# Designing a minibinder against a family 25 carbohydrate binding module

The target is a carbohydrate binding module family 25 domain-containing protein from Bacillota.

Target sequence: MFVIKGKQILDDRVDVCPSPAFKGRDVLIRYKGLLAKSGADRVFCHYGYDGWKNINTVEMRREPDGSFVASVPVNGQSEINFCFKDSANNWDNNSGWNWATDIRH

Starting binder sequence: MSKEEIIEEIKELIEIVKEKVEEDAWPISNYYLKKILEGTKSKKVKKAVLEIIKKLMNQISKEEIIELLKELLKIVESQ

Here is the predicted structure of the unmutated complex.
């Protein structure tokens, strides 16, 4: 397995692997921000590509450390855009700016 | 970005916001507005865009987003 060091979101709430993303490899998004710290039972990743195209929402898997993880396919050309919500429609959208990770070829 | 390109981006965004559910309209609007913010030379347009981005952080209704975008369009057209 190759680990390629690249750009990542500079944020202690979100990890992305691999960074940058590549077609043919799902991206693992890990979240441990406000919703997780507040004890949410279910967290969802709301994501799109290349400026929020082809939006999808996927339920994340809770990890033993209290973080949440989703595997997201790389179906865009330049970036994956994303944010998070819980089952009560509370959103963590990085104060409105959301998150993004680059896609490389 | 030219004035005409900014006008077209705003008009396109208004139509997208009308079509999308609010949960999608919020991030799409943010994305378009960031492009305009970085692309405009007008201080008035920059200020207006920043104010809309601030309001989007409060997850406002589609109707309010459309009103704000129409006001922004008037500002751009006057520059």
């Amino acid at each position: 397995m190759f680990v390629i060091k690249g750009k990542q979101i500079l944020d202690d709430r979100v990890d992305v692997c691999p960074s940058p993303a590549f077609k043919g490899r799902d991206v693992l998004i890990r979240y441990k921000g406000l919703l997780a710290k507040s004890g949410a039972d279910r967290v969802f990743c709301h994501y799109g590509y290349d400026g929020w195209k082809n939006i999808n929402t996927v339920e994340m898997r809770r990890e033993p450390d209290g973080s949440f993880v989703a595997s997201v396919p790389v179906n865009g050309q330049s970036e994956i855009n994303f944010c998070f919500k819980d089952s009560a429609n509370n959103w963590d959208n990085n104060s409105g700016w959301n998150w993004a990770t680059d896609i490389r070829h | 970005m030219s004035k005409e390109e900014i006008i077209e981006e705003i008009k396109e965004l208004i139509e997208i916001v009308k079509e999308k559910v609010e949960e999608d309209a919020w991030p799409i609007s943010n994305y378009y507005l960031k492009k305009i913010l970085e692309g405009t030379k007008s201080k008035k347009v920059k200020k207006a865009v920043l104010e809309i981005i601030k309001k989007l952080m409060n997850q406002i209704s589609k109707e309010e987003i459309i009103e704000l975008l129409k006001e922004l369009l008037k500002i751009v057209e006057s520059q």

Every structure and effect on binding described here is computed, so each is a plausible estimate rather than a measurement.

1. What does E23R do, given that E23 in binder helix 2 forms a salt bridge with target K85 and rests against target W91? The change is predicted to weaken binding greatly, and the starting sequence remains the working design. The variant cannot be placed reliably on the target, probably because a positive arginine now faces a positive lysine.

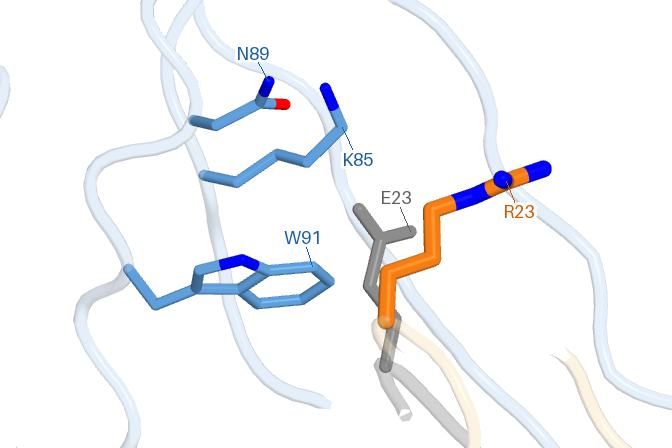
E23R, with the old side chain in gray, the new one in orange, and target K85, N89 and W91 in blue. These views use one predicted model apiece and draw its polar contacts as dashes; some don't hold up in repeat predictions, and the text doesn't count them.

2. Binder Y31 lies against target G51 and W52 and hydrogen-bonds to target E79. How does Y31N fare? It ranks worse and is dropped. Its position on the target is uncertain, but asparagine presumably lacks the reach and broad surface of tyrosine.

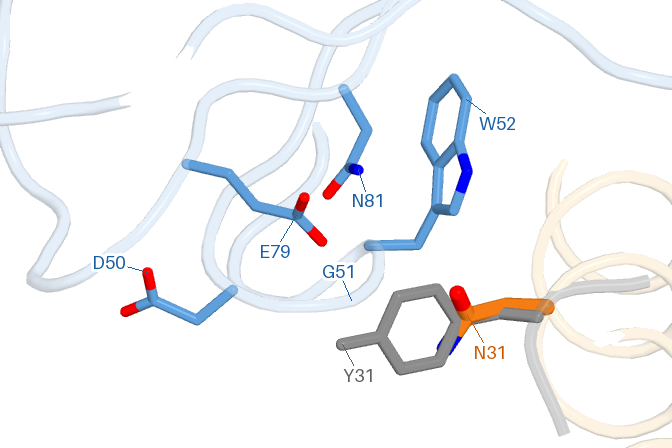
Y31N beside target G51, W52 and E79.

3. Binder K34 touches target W97 and hydrogen-bonds to its backbone. What follows from K34R? It is predicted to strengthen binding and enters the working design. Arginine keeps the W97 contact without the hydrogen bond, while binder Y31 gains packing against target E79. The flat guanidinium group may suit the tryptophan ring better than lysine's amine does.

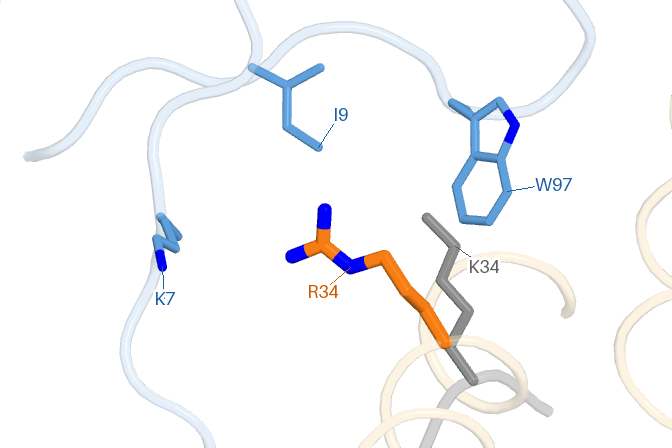
K34R near target K7, I9 and W97.

4. In binder helix 3, M57 rests on target S95. What happens when M57G removes the side chain? The predicted effect is negative, so methionine stays. Glycine only grazes target N93, S95 and G96. Binder N30 and L50 gain contact with target W97, and binder R34 with target I9, but binder Y31 loses its packing against target W52 and E79. Here the losses apparently outweigh the gains.

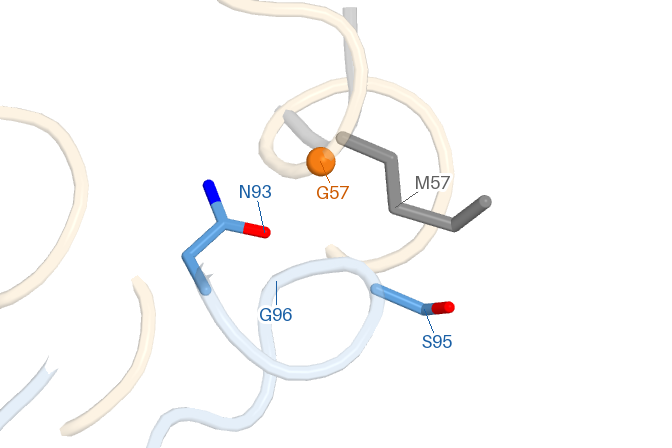
M57G opposite target N93, S95 and G96.

5. Binder W26 leans on target W91. How does W26F, which substitutes a smaller aromatic ring, compare? It ranks far worse and is discarded. Phenylalanine makes no lasting target contact, and the salt bridge from binder E23 to target K85 disappears, although binder R34 reaches target I9. The larger ring seems necessary to span the gap to W91.

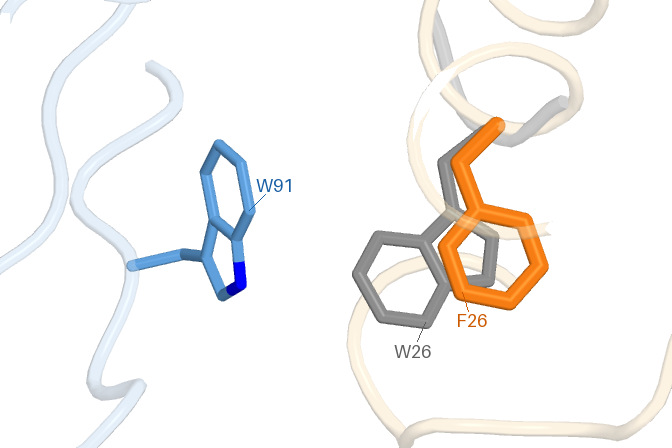
W26F next to target W91.

6. Binder L37 only brushes target W97. What is the effect of L37M? It is predicted to destabilize the complex, and leucine is retained. Methionine does settle against W97, so the contacts do not explain the result.

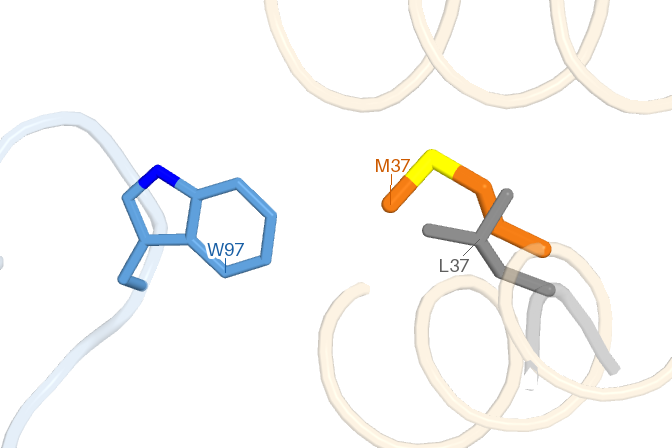
L37M alongside target W97.

7. In binder helix 2, P27 sits against target W52. What does P27N bring? This variant ranks worse and is set aside. Asparagine keeps the W52 contact and hydrogen-bonds to target N93 and N98, but the binder shifts. Its E23 loses both a backbone hydrogen bond with target H46 and the K85 salt bridge, and its W26 leaves target W91. The new bonds probably cannot repay those losses.

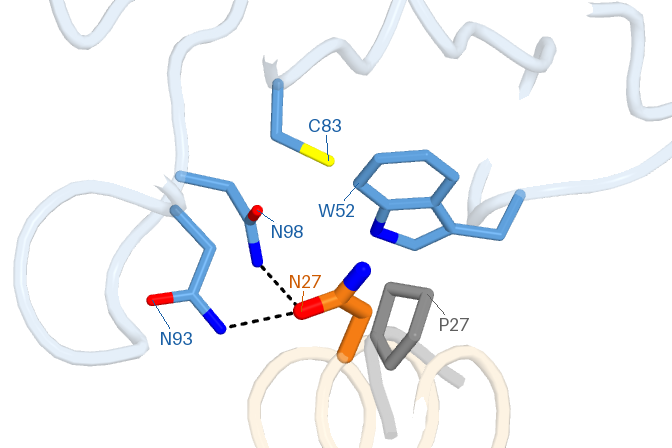
P27N among target W52, C83, N93 and N98.

8. Binder I53 in helix 3 contacts target W97. How does shortening it with I53V affect the complex? Predicted binding is essentially unchanged, and isoleucine stays. Valine has no consistent target contact, and binder W26 loses contact with target W91. The contacts leave unclear why these losses are tolerated.

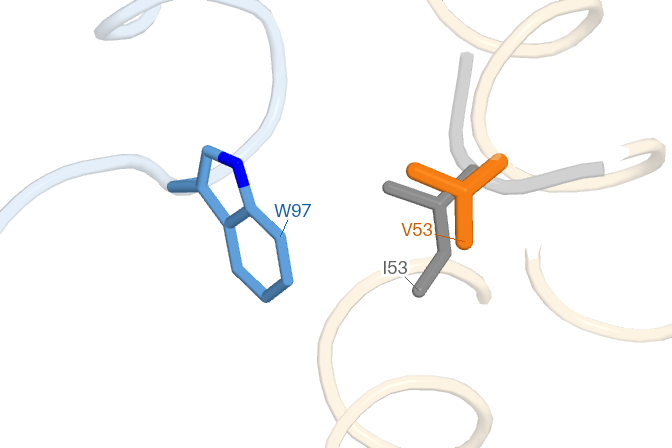
I53V near target W97.

9. In a binder loop, Q59 lies against target W91. What comes of Q59F? It ranks about the same and is not carried forward. Phenylalanine also rests on W91, suggesting that a ring adds little to the contact glutamine already makes.

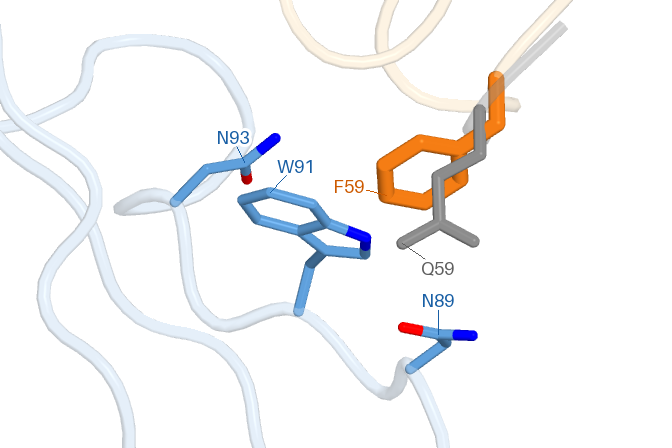
Q59F beside target N89, W91 and N93.

10. Binder N30 hydrogen-bonds to the backbone of target G96. What does N30S do? It is predicted to strengthen binding greatly and joins K34R in the working design. Serine preserves the hydrogen bond. Binder L37 and L50 now meet target W97, while binder R34 moves from W97 to target I9. A shorter side chain making the same bond may let the surrounding surfaces fit more closely.

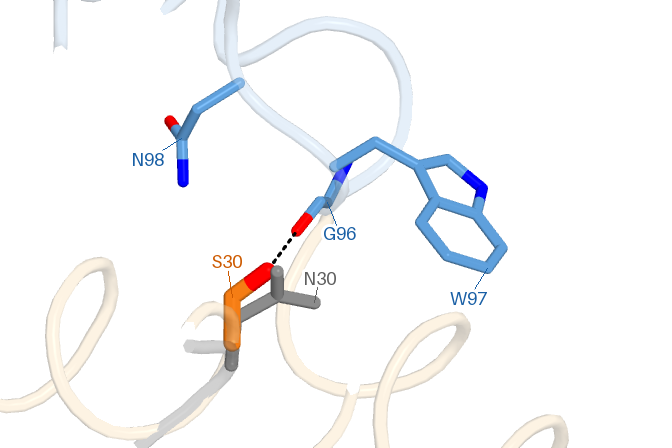
N30S with target G96, W97 and N98.

11. Binder I53 now touches both G96 and W97 of the target. How does I53Y perform? The predicted effect is strongly negative, and the change is rejected. Tyrosine contacts only W97. Binder L37 loses that tryptophan, binder R34 returns to it from target I9, and binder Y31 stops packing against target E79, although binder I28 gains target I55. The bulky ring likely disturbs the fit around W97.

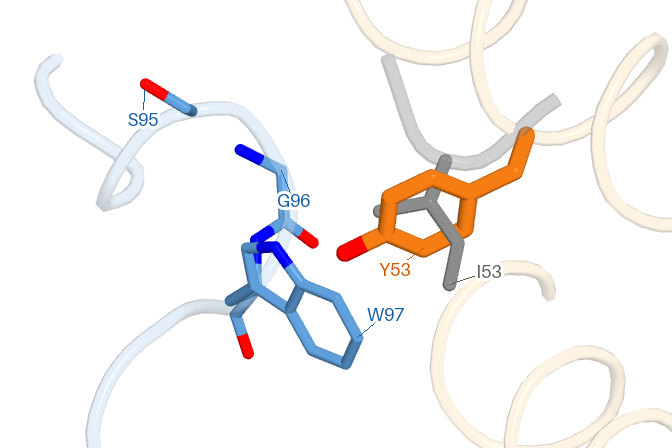
I53Y facing target S95, G96 and W97.

12. With S30 in place, binder P27 still rests on target W52. What does P27N do in this setting? It ranks far worse, so proline remains. Asparagine touches W52, makes a backbone hydrogen bond with it and also bonds to target N98. However, binder E23 again loses target H46 and K85, and binder Y31 leaves W52. Proline may help position the neighboring contacts.

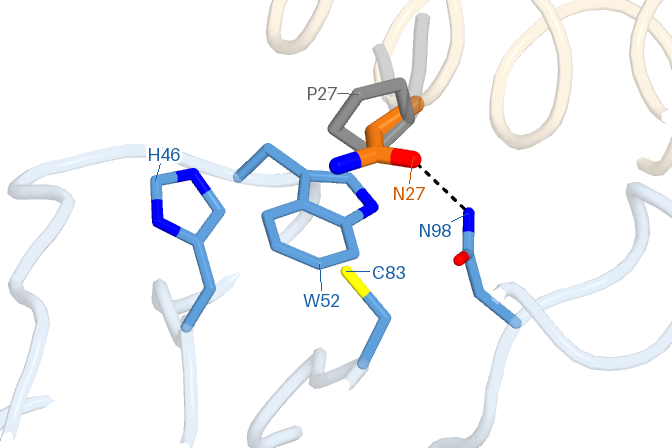
P27N with target H46, W52, C83 and N98.

13. Binder D24 hydrogen-bonds to target H46 and lies against target I55. What is the result of D24S? It is predicted to destabilize the complex severely and is dropped. Serine scarcely reaches either partner, suggesting that this site needs aspartate's length, its carboxylate, or both.

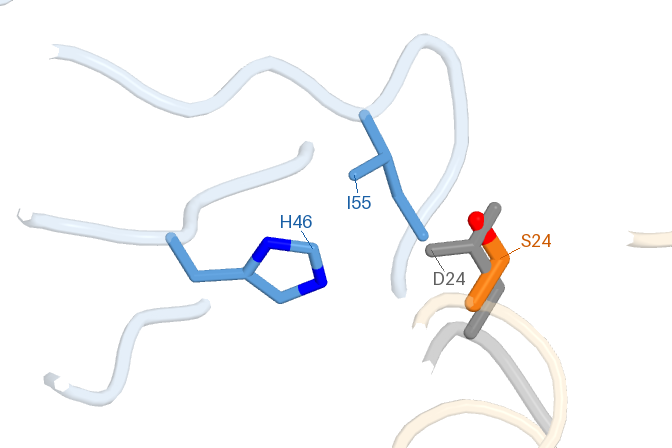
D24S opposite target H46 and I55.

14. Binder E38 makes only glancing contact with target I4 and K7. How does E38Y rank? It comes out about level, and glutamate is kept. Tyrosine settles against I4, but binder Y31 loses its packing with target W52 and E79, so gain and loss may cancel.

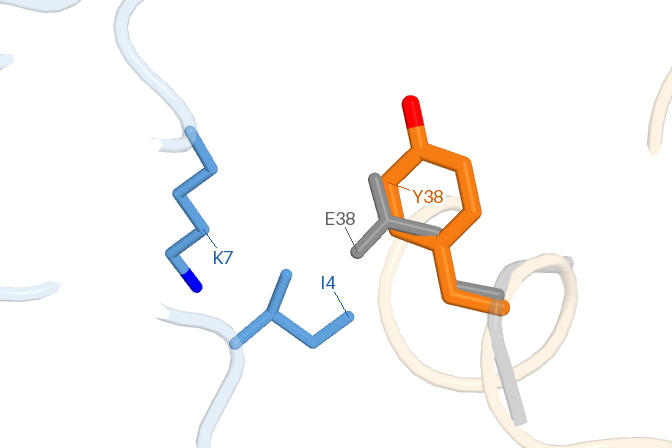
E38Y near target I4 and K7.

15. What happens when P27L replaces the binder proline lying against target W52 with a larger nonpolar residue? The change is predicted to weaken binding sharply and is discarded. Leucine contacts target W52 and C83 and makes a backbone hydrogen bond with W52, while binder R34 gains a salt bridge to target E79. Yet binder Y31 leaves W52, and binder E23 loses target H46 and K85. Disruption of E23, also seen with asparagine at position 27, is the likely common cost.

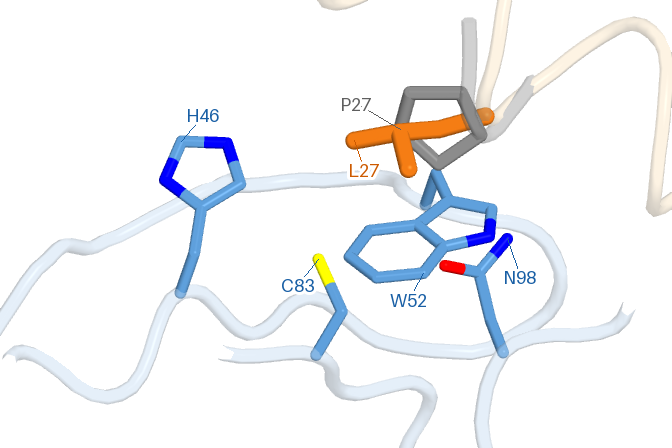
P27L among target H46, W52, C83 and N98.

16. Binder L37 now rests against target W97. What does L37F do? The predicted effect is roughly neutral, and leucine stays. Phenylalanine holds no persistent target contact, and binder Y31 loses packing against target E79. Binder R34 regains W97, which may compensate.

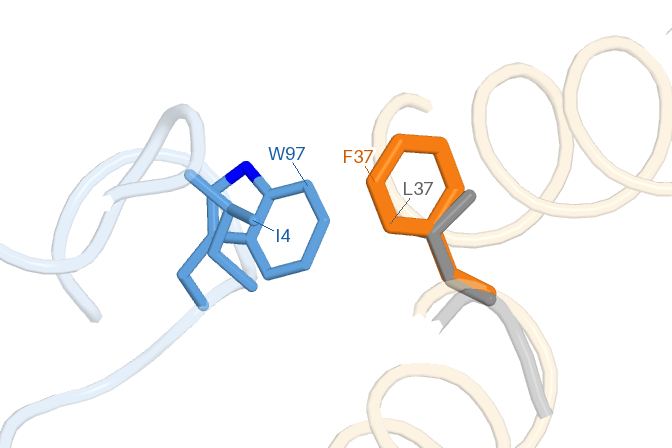
L37F with target I4 and W97.

17. In binder helix 1, V17 has no regular contact with the target. How does V17A compare? It ranks about the same and is not adopted. Alanine makes no lasting contact either, as expected for a position away from the interface.

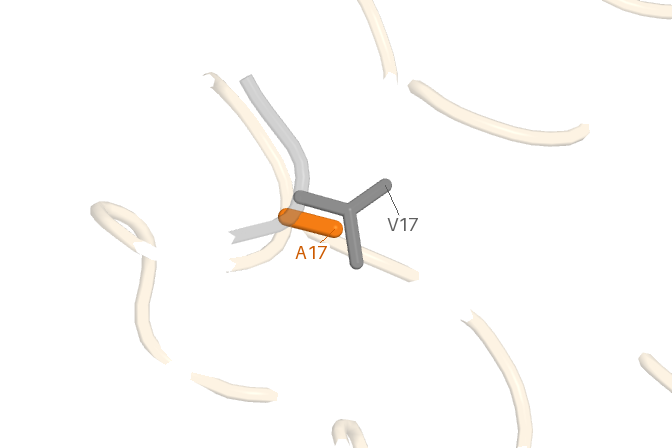
V17A, with no target residue close enough to be drawn.

18. Binder M57 now makes a backbone hydrogen bond with target N93 as well as touching target S95. What does M57G do with S30 present? It is predicted to stabilize the complex and enters the working design. As before, glycine only skims target N93, S95 and G96, and binder Y31 loses packing against target W52 and E79. This time, however, binder R34 forms a salt bridge with E79, which may tip the balance. Only N30S separates this sequence from variant 4, so the predicted effect of M57G depends on position 30.

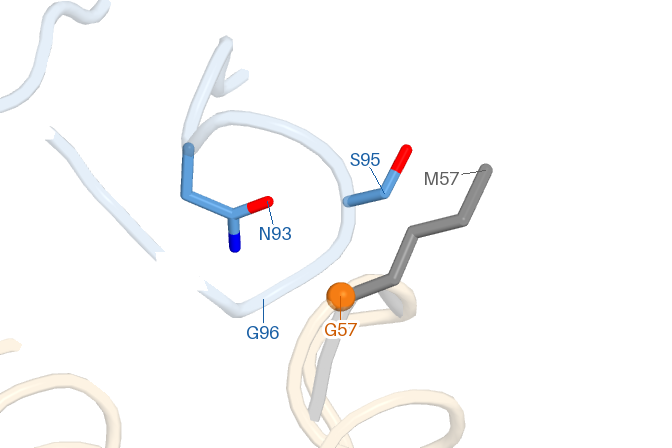
M57G beside target N93, S95 and G96.

The best design overall carries N30S/K34R/M57G. It ranks far better than the start, and its interface is predicted with confidence.

Final binder sequence: MSKEEIIEEIKELIEIVKEKVEEDAWPISSYYLRKILEGTKSKKVKKAVLEIIKKLGNQISKEEIIELLKELLKIVESQ

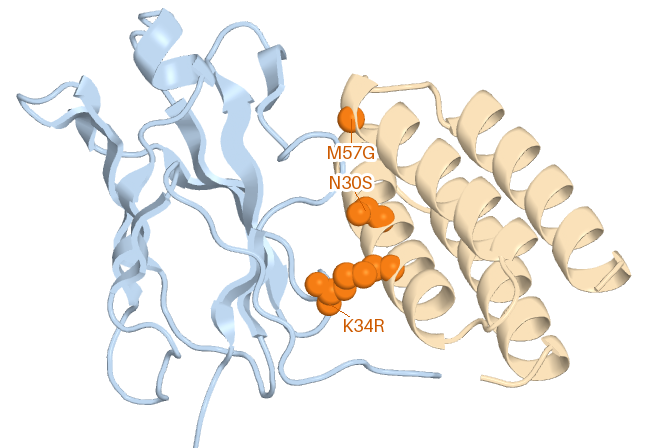
The final complex, with the target in pale blue, the binder in pale orange and the side chains that differ from the start as orange spheres.

The predictions favor a binder whose helix 2 carries most of the interface. At one end, they call for acidic E23 and D24 facing target K85 and H46, a large aromatic W26 against target W91, and a compact P27 against target W52. Farther along, they favor a small polar S30 bonded to the backbone of target G96, a long aromatic Y31 reaching target G51 and E79, and a positive R34 meeting target I9 and E79. Aliphatic binder residues L37, L50 and I53 gather around target W97. Glycine at binder position 57 is favored with S30 but not with N30, while positions 17, 38 and 59 tolerate the changes tried.

The predictions disfavor a positive charge at binder position 23, smaller side chains at 24, 26 or 31, asparagine or leucine at 27, methionine at 37 and a bulky ring at 53. They also argue against gaining local contacts at the expense of the salt bridge between binder E23 and target K85.